Side-chain changes in a minibinder against ribonuclease VapC

The target was VapC, a bacterial ribonuclease from a family of toxin-antitoxin toxins. The site took in several helices and the loops around them, with a mixture of charged, polar and nonpolar side chains.

Target sequence: MKLPDTNLLVYSVNASSPFHSAAKAWLADAFAASGGVAFAWNALIGFVRIATHPRAMQSPLTVSDATGMVDEWLSQPRAVVVNPGPHHADVLFKLLLQCGTGGNLTNDAHLAALAVEHSATVGTFDRDFLKFKGVQIDLLTRPDSSKFPS

Starting minibinder, 90 residues: SKIREKLRKKVIKLLKKYYPKVSEEDIKFFVDQNMDEIFNAKADDAFGILQVFVVKLDEKDIDFGDDPEKDKKFVEKLKKELEEAEKEMQ

The two are predicted to dock like this:
């Protein structure tokens, strides 16, 4: 099961992004895989916020277009919404305590905790996720750094 | 390389100038984390680099200010730095 982070979702729809090709490919592979794709509302709300924001997008999506993208993702046969379970606080607090800091990592730790609870792998471009022990991470990079993939 | 380190320092300087609410530590971490993408960027990628920065700050719940004119000036300056770095690599 694959769980896309906000940054991956944003780049997957923005052809101007240097990360677009990698994000789009990862998401397509996740939808094709038998394990399914998990969506967290924190990441989906972050996507809508960024995709409609004129400071983050050269050509911002309308709210209708951004919510339409979310509807399309959630309509996929193996798409599921994942929510905190009864033990979410235990998982989340363990991740925060092992890092010894909250602050800027708190939203990342929430997504990481959802991934642990649902046995999902987080897809992200953010290396900060590597700070969380016991969380499966697909860390993506720009495909141009592998200019001639063979 | 010497060109890569020169570009790194210039990008950090621009981000500090245009986004003074963001700590220098966060700016340096961002630049170092994305330096391959920045170094290989063309001038037309400048807004895409700003997008990566804004997305990271939003994910971290970090206030980066509220001034679209500064964003435009940053992108304009970054385009020039990317053009200069590309010429130096020829």
């Amino acid at each position: 099961m694959k769980l896309p982070d906000t940054n991956l979702l944003v780049y997957s729809v923005n052809a101007s992004s240097p990360f677009h090709s990698a994000a789009k490919a990862w998401l397509a592979d996740a939808f094709a895989a038998s394990g399914g794709v998990a969506f967290a509302w924190n990441a989906l709300i972050g996507f809508v916020r960024i995709a409609t924001h004129p400071r983050a997008m050269q050509s911002p999506l309308t709210v209708s277009d951004a919510t339409g993208m979310v509807d399309e993702w959630l309509s996929q046969p193996r798409a599921v919404v994942v929510n905190p379970g009864p033990h979410h606080a235990d998982v989340l607090f363990k991740l925060l305590l092992q890092c010894g800091t909250g602050g800027n990592l708190t939203n990342d730790a929430h997504l990481a905790a959802l991934a642990v609870e649902h046995s999902a792998t987080v897809g992200t471009f953010d290396r900060d996720f590597l700070k969380f022990k016991g969380v499966q991470i697909d860390l993506l990079t720009r495909p141009d750094s592998s200019k001639f993939p063979s | 390389s010497k060109i890569r380190e020169k570009l790194r320092k210039k990008v950090i300087k621009l981000l500090k100038k245009y986004y003074p609410k963001v700590s220098e530590e966060d700016i340096k971490f961002f630049v170092d984390q994305n330096m391959d993408e920045i170094f290989n960027a063309k001038a037309d990628d400048a807004f895409g680099i700003l997008q990566v920065f804004v997305v990271k700050l939003d994910e971290k719940d970090i206030d980066f200010g509220d001034d679209p004119e500064k964003d435009k000036k940053f992108v304009e300056k970054l385009k020039k730095e990317l053009e200069e770095a590309e010429k130096e690599m020829q």

Every structure here was predicted, and every binding outcome was computed from those models rather than measured. Each mutant was made from the incumbent, meaning the best design so far, and compared with it. Changes were always to the binder, and carried forward only when the mutant became the incumbent.

1. E37I in helix 2 was paired with G65Y in a loop. The starting design had no reliably modelled binding position, so neither old residue had known partners. The mutant ranked about the same and was not kept. Its placement was equally uncertain, leaving nothing to interpret.

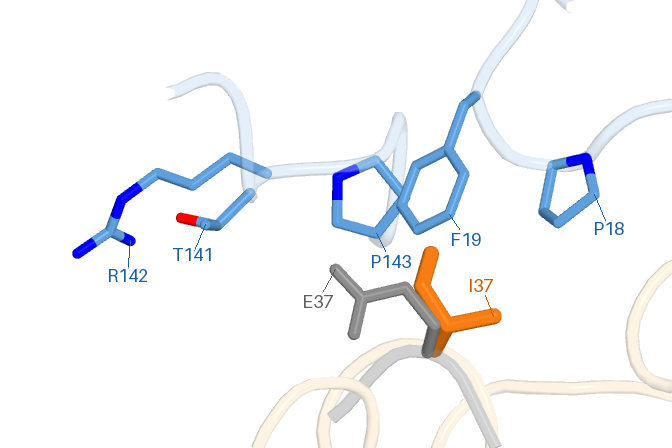
E37I is shown near target Pro18, Phe19 and Arg142, with the old side chain gray, the new one orange and the target's residues blue. The close-ups each come from a single predicted structure, whose polar contacts are dashed; the description keeps to bonds found in a majority of the models.

2. F47L replaced an aromatic ring in helix 3, also without assignable contacts, with a smaller aliphatic group. Predicted affinity was lower, and the start remained the incumbent. With neither version docked convincingly, no contact could explain the drop.

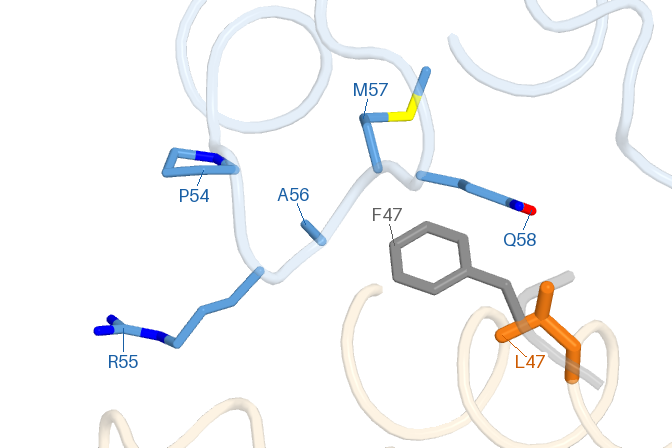
F47L is shown with the target stretch from Pro54 to Gln58.

3. D58M exchanged a short acid in helix 3, whose partners were likewise unknown, for a flexible nonpolar side chain. This mutant was predicted to bind far better and became the incumbent. The binder now had a well-defined position, with Met58 against target Ile50 and His53 and its backbone hydrogen-bonded to target Arg49. Methionine probably suited a patch where burying a carboxylate would be costly.

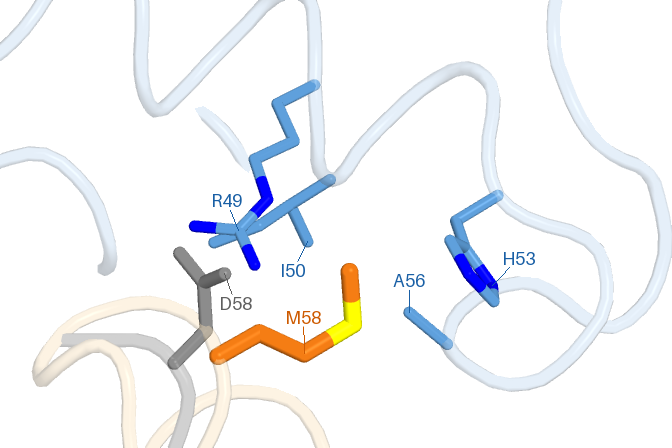
D58M is shown with target Arg49, Ile50, His53 and Ala56.

4. F29N, V55W and I62Q came together. In helix 2, Phe29 had touched target Asp128 and Lys131; in helix 3, Val55 had nestled among target Asn7, Tyr11 and Ile50; and loop residue Ile62 had met target Asn104. The mutant ranked far worse. Trp55 kept target Tyr11 and Ile50 and reached Val10 and Ala56, but Asn29 only grazed the target and Gln62 made no lasting contact. Binder Val52 also lost target Phe19, and binder Glu59 lost its bond to the backbone of target Asn7. Despite new salt bridges elsewhere, the large indole may have displaced the helix unfavorably, though no change was tested alone.

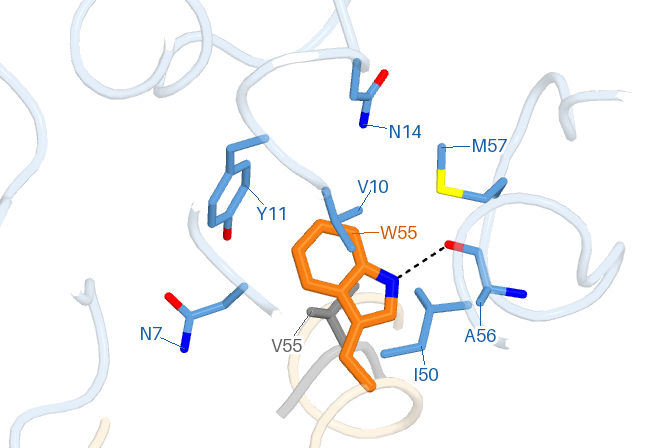
V55W is shown with target Asn7, Val10, Tyr11, Ile50 and Ala56.

5. K60N in helix 3 accompanied the loop changes F64Q and D67Y. Lys60 had lain against target Asn104 and formed salt bridges with target Asp108, Asp126 and Asp128. Phe64 had rested on target Arg55, which Asp67 only brushed. Predicted affinity was far lower, and the binder no longer settled into a dependable position. Removing a positive charge from that acidic cluster was a plausible cause, but the loop changes could have contributed.

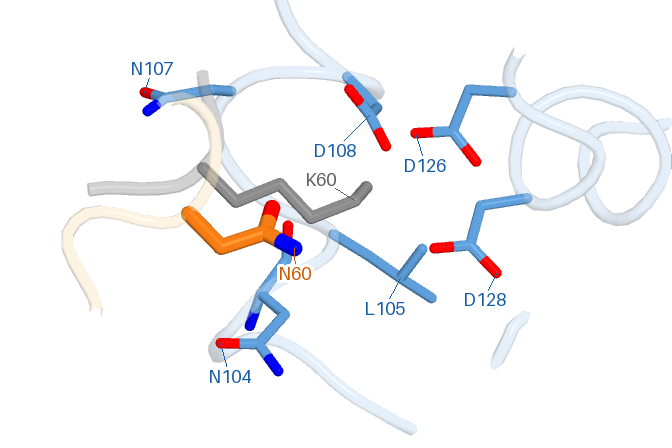
K60N is shown with target Asn104, Asp108, Asp126 and Asp128.

6. Q33W enlarged a helix 2 residue that had leaned on target Arg127. The ranking was essentially unchanged, so glutamine stayed. Trp33 kept that partner and added target Leu139 and Thr141, while binder Phe29 shifted from target Asp128 to Arg127. Covering more surface here apparently brought no net benefit.

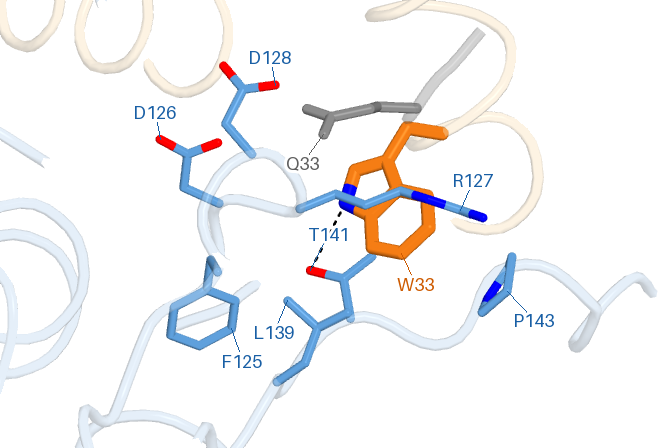
Q33W is shown with target Arg127, Leu139 and Thr141.

7. D71P replaced a helix 4 aspartate that had formed a salt bridge with target Arg55. The mutant was predicted to bind worse. Pro71 hardly reached the arginine, and contacts gained elsewhere did not compensate. The lost charge pair was a likely reason, as was proline's tendency to disturb helices.

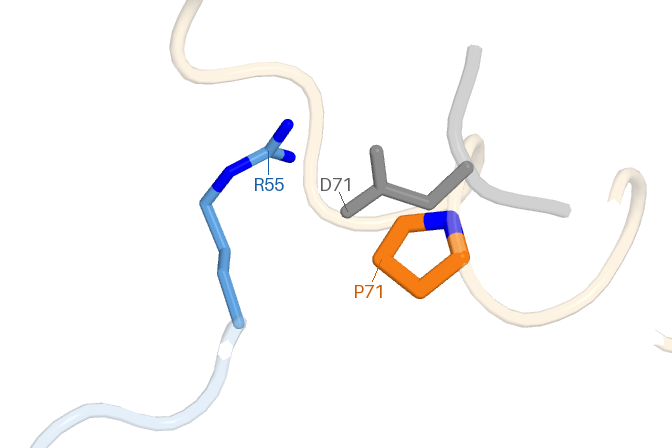
D71P is shown with target Arg55.

8. E37L in helix 2 was combined with D45E in helix 3. Glu37 had lain against target Arg142, while Asp45 had no regular partner. Predicted affinity was far higher, and both changes entered the incumbent. Leu37 covered target Pro18 and Phe19 as well as Arg142, and Glu45 formed a salt bridge with that arginine. The pair seemed to divide the work, with leucine on the nonpolar patch and the longer acid reaching the charge, but their contributions were not separated.

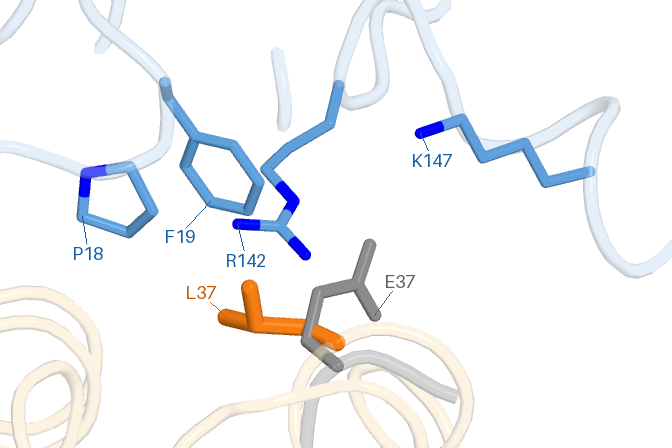
E37L is shown with target Pro18, Phe19, Arg142 and Lys147.

9. M58V shortened the helix 3 residue that sat against target Ile50 and His53. It ranked worse. Val58 retained both partners and the backbone bond to target Arg49, but binder Val55 slipped off target Asn7, and binder Glu59 lost its bond to that residue's backbone. A short, beta-branched side chain may have seated the helix less well.

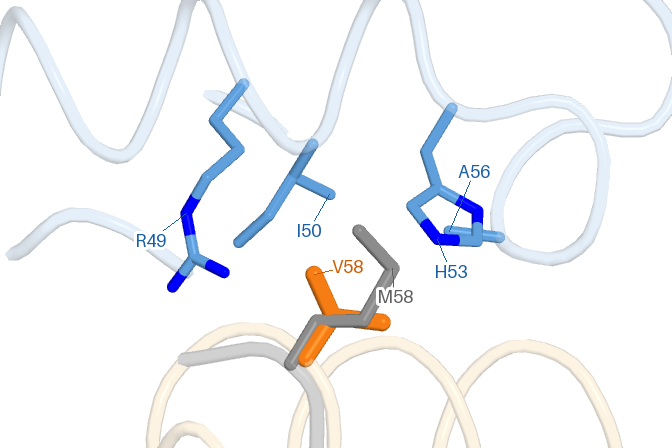
M58V is shown with target Arg49, Ile50 and His53.

10. M58E put an acid in place of the same methionine beside target Ile50 and His53. This mutant was predicted to bind far worse. Glu58 kept the old contacts and even added a salt bridge to target Arg49 and a hydrogen bond to target His53, so the contacts alone did not explain the result. Since methionine also far outranked aspartate, the cost of stripping water from a charge probably outweighed the new bonds.

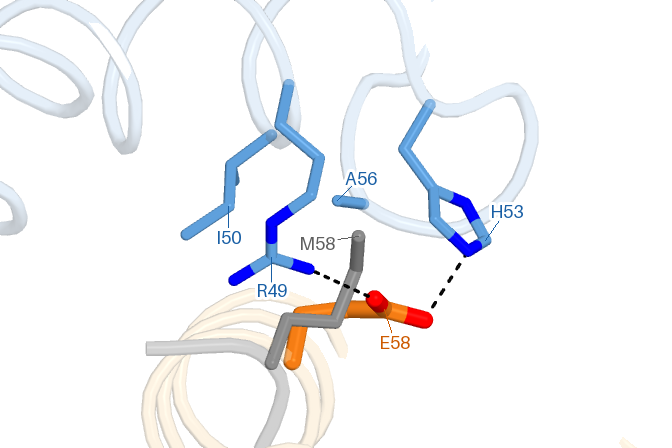
M58E is shown with target Arg49, Ile50 and His53.

11. Q33H in helix 2 came with E59W in helix 3. Gln33 had touched target Arg127. Glu59 had contacted target Thr6 and hydrogen-bonded to the side chain and backbone of target Asn7, while lying near the like charges of target Asp5, Asp108 and Asp126. Predicted affinity came out far lower. His33 kept its partner, whereas Trp59 left target Asn7 and met Asn42, Ala43, Gly46, Asn107 and Asp108. Position 33 had tolerated tryptophan, so suspicion fell mainly on E59W: the lost hydrogen bonds or added bulk may have outweighed any relief from repulsion.

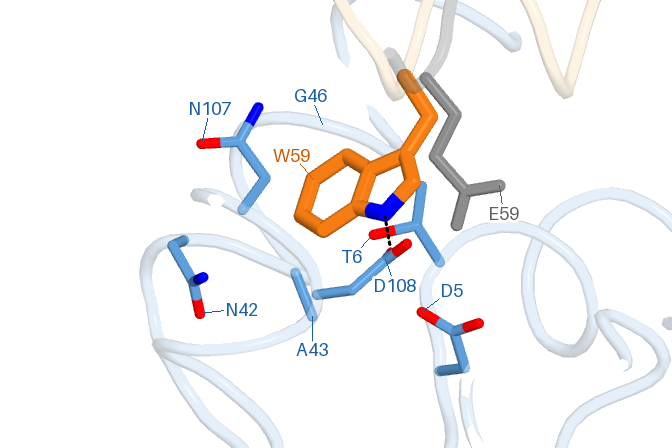
E59W is shown with target Thr6, Asn42, Asn107 and Asp108.

12. F47R and F64H replaced a helix 3 phenylalanine resting on target Gln58 and a loop phenylalanine resting on target Arg55. The pair ranked worse. Arg47 scarcely met the glutamine, and His64 hydrogen-bonded to the arginine instead of lying against it. Either loss of packing could have been responsible.

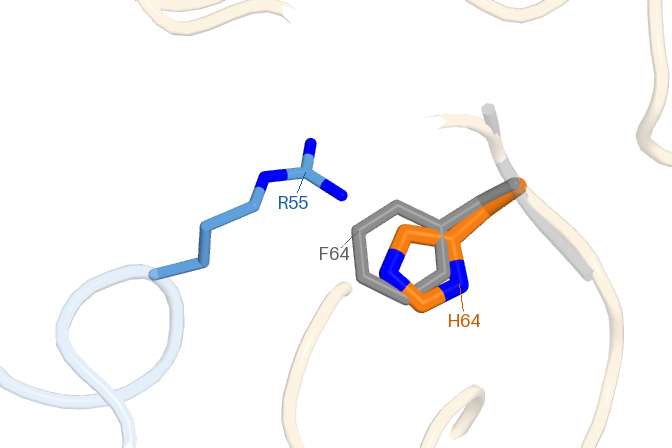
F64H is shown with target Arg55.

13. V54W and D67W placed tryptophans in helix 3 and the following loop. Val54 had fitted against target Arg55 and Ala56, and Asp67 had only skimmed that arginine. The result was a far lower predicted affinity. Both tryptophans kept the old partners, while binder Ile62 lost target Asn104 and new polar contacts appeared elsewhere. Crowding at position 54 might have shifted the binder, but the contacts gave no clear explanation.

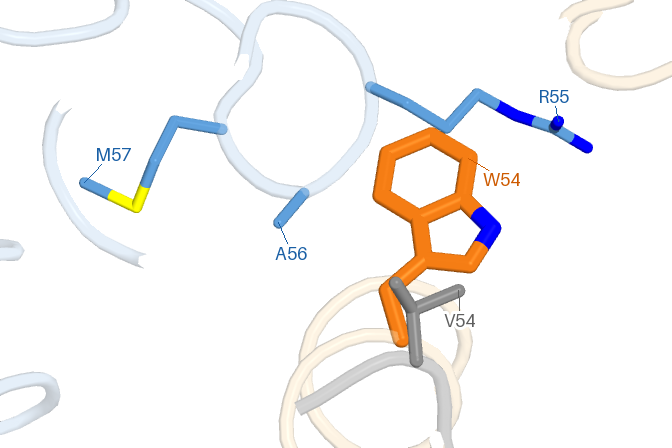
V54W is shown with target Arg55, Ala56 and Met57.

14. P68E altered a helix 4 proline that had touched target Arg55. Predicted affinity stayed about level, and the incumbent held. Glu68 lay against the same arginine without forming a salt bridge, which may be why the added charge brought no benefit.

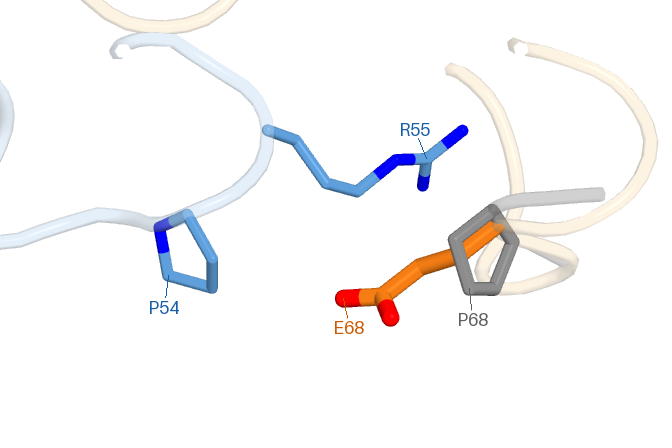
P68E is shown with target Pro54 and Arg55.

15. K13E, F29D and F47L fell in helices 1, 2 and 3, respectively. Lys13 had made no sustained contact, Phe29 had touched target Asp128, and Phe47 had touched target Gln58. The mutant was predicted to bind better, and all three changes carried forward. Glu13 stayed off the target, Leu47 kept the glutamine, and Asp29 sat near the like charge of target Asp128. Binder Gln33 gained hydrogen bonds to that aspartate and the backbone of target Arg127, and binder Asn40 met target Ser145. Those indirect gains may have mattered, but no single change could take the credit, and F47L alone had ranked worse in the starting design.

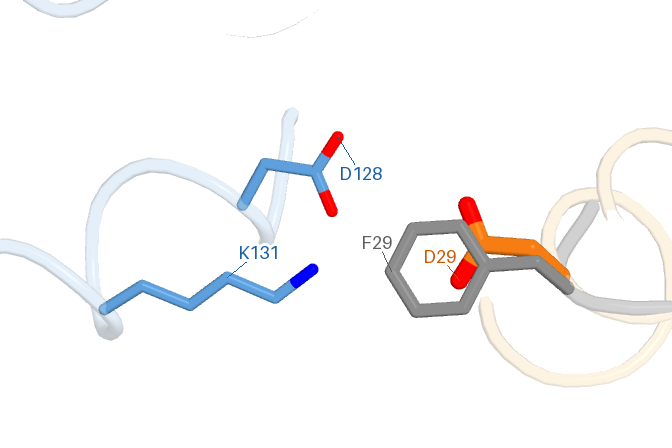
F29D is shown with target Asp128 and Lys131.

16. Q51E in helix 3 was joined by D67E in the loop. Gln51 had lain along target Ala56 and Met57, while Asp67 was at the very edge of target Arg55. The mutant ranked on a par with the incumbent and was not retained. Glu51 kept its packing and added hydrogen bonds to target Asn14 and the backbone of target Gln58. Glu67 remained marginal, and binder Asn40 lost target Ser145. The new bonds perhaps did little more than replace bonds to water.

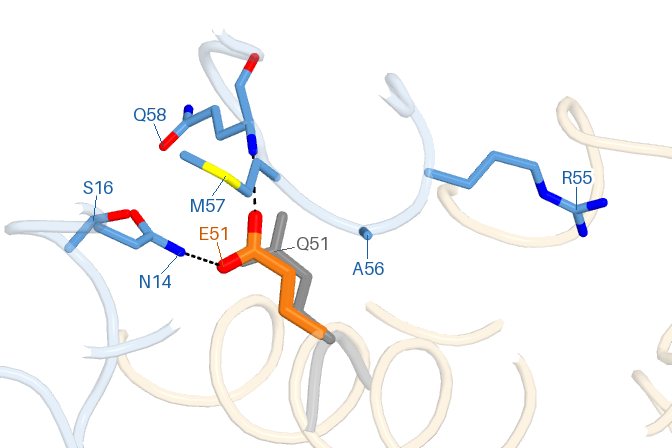
Q51E is shown with target Asn14, Ala56, Met57 and Gln58.

17. M89Q changed a helix 4 residue that had rested on target Phe148. Predicted binding was much the same, and methionine stayed. Gln89 had no persistent partner, suggesting that this contact near the ends of both chains contributed little.

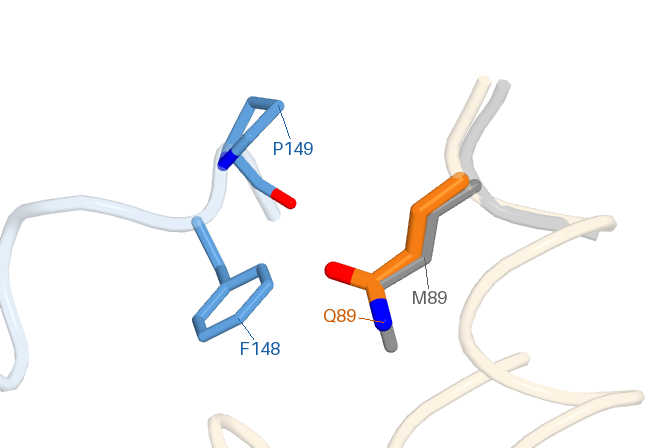
M89Q is shown with target Phe148 and Pro149.

18. L47S trimmed the helix 3 leucine that touched target Gln58. The ranking hardly moved, leaving the incumbent in place. Ser47 lost touch with the target, and binder Gln51 traded its packing against target Ala56 and Met57 for a hydrogen bond to target Asn14. In this background, position 47 apparently did not need a large nonpolar group.

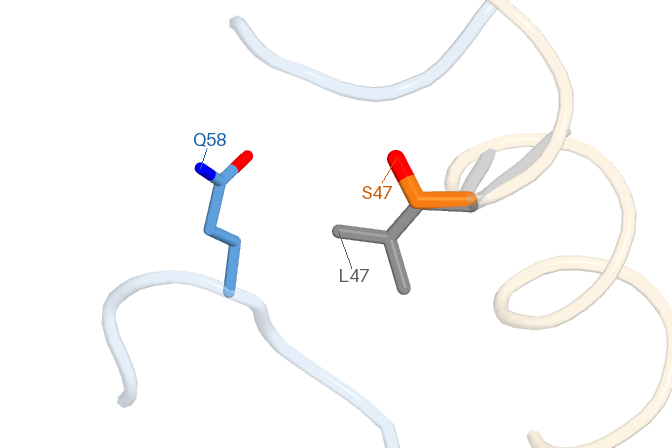
L47S is shown with target Gln58.

19. V52K introduced a long, charged side chain in helix 3, where valine had tucked against target Tyr11, Pro18 and Phe19. The mutant was predicted to bind worse. Of those partners, Lys52 kept only Phe19, and binder Leu37 also lost target Pro18. Lysine probably disrupted a nonpolar cluster shared by the two binder helices.

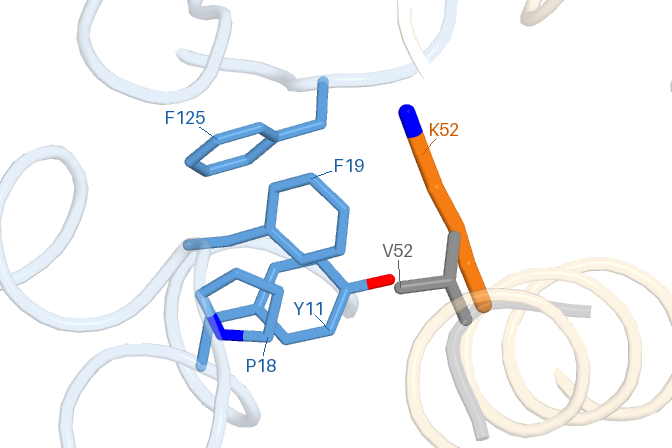
V52K is shown with target Tyr11, Pro18, Phe19 and Phe125.

The best design overall was mutant 15, carrying K13E, F29D, E37L, D45E, F47L and D58M. It ranked far better than the start, and its interface was predicted with confidence.

Final sequence: SKIREKLRKKVIELLKKYYPKVSEEDIKDFVDQNMDLIFNAKADEALGILQVFVVKLMEKDIDFGDDPEKDKKFVEKLKKELEEAEKEMQ

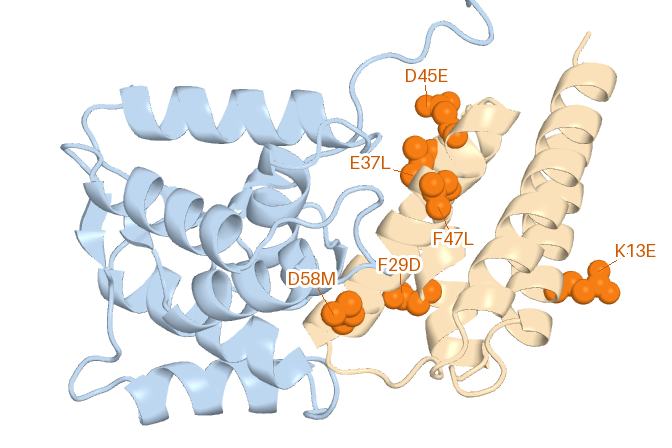
The final complex is shown with the target pale blue, the binder pale orange and the side chains that differ from the start as orange spheres.

The predictions favored a binder that laid helix 3 across the site with nonpolar side chains of moderate size. The clearest preference was at binder position 58, against target Ile50 and His53, where methionine outranked valine and far outranked either acid. Valine was preferred to lysine at position 52, beside target Tyr11, Pro18 and Phe19. Binder Leu37 on that same patch and Glu45 opposite target Arg142 were favored as a pair.

Around this core, the models favored binder Asp71 over proline opposite target Arg55. Evidence from combined changes, and therefore less certain, supported keeping binder Lys60 at the target's aspartate cluster, Glu59 bonded to target Asn7, Phe64 against target Arg55, and small residues at positions 54 and 55. Binder positions 33, 68 and 89 each tolerated a substitution, while position 47 gave mixed results. The predictions argued against charges at positions 52 and 58 and, more tentatively, against tryptophan at 54, 55 or 59, even where such changes added contacts.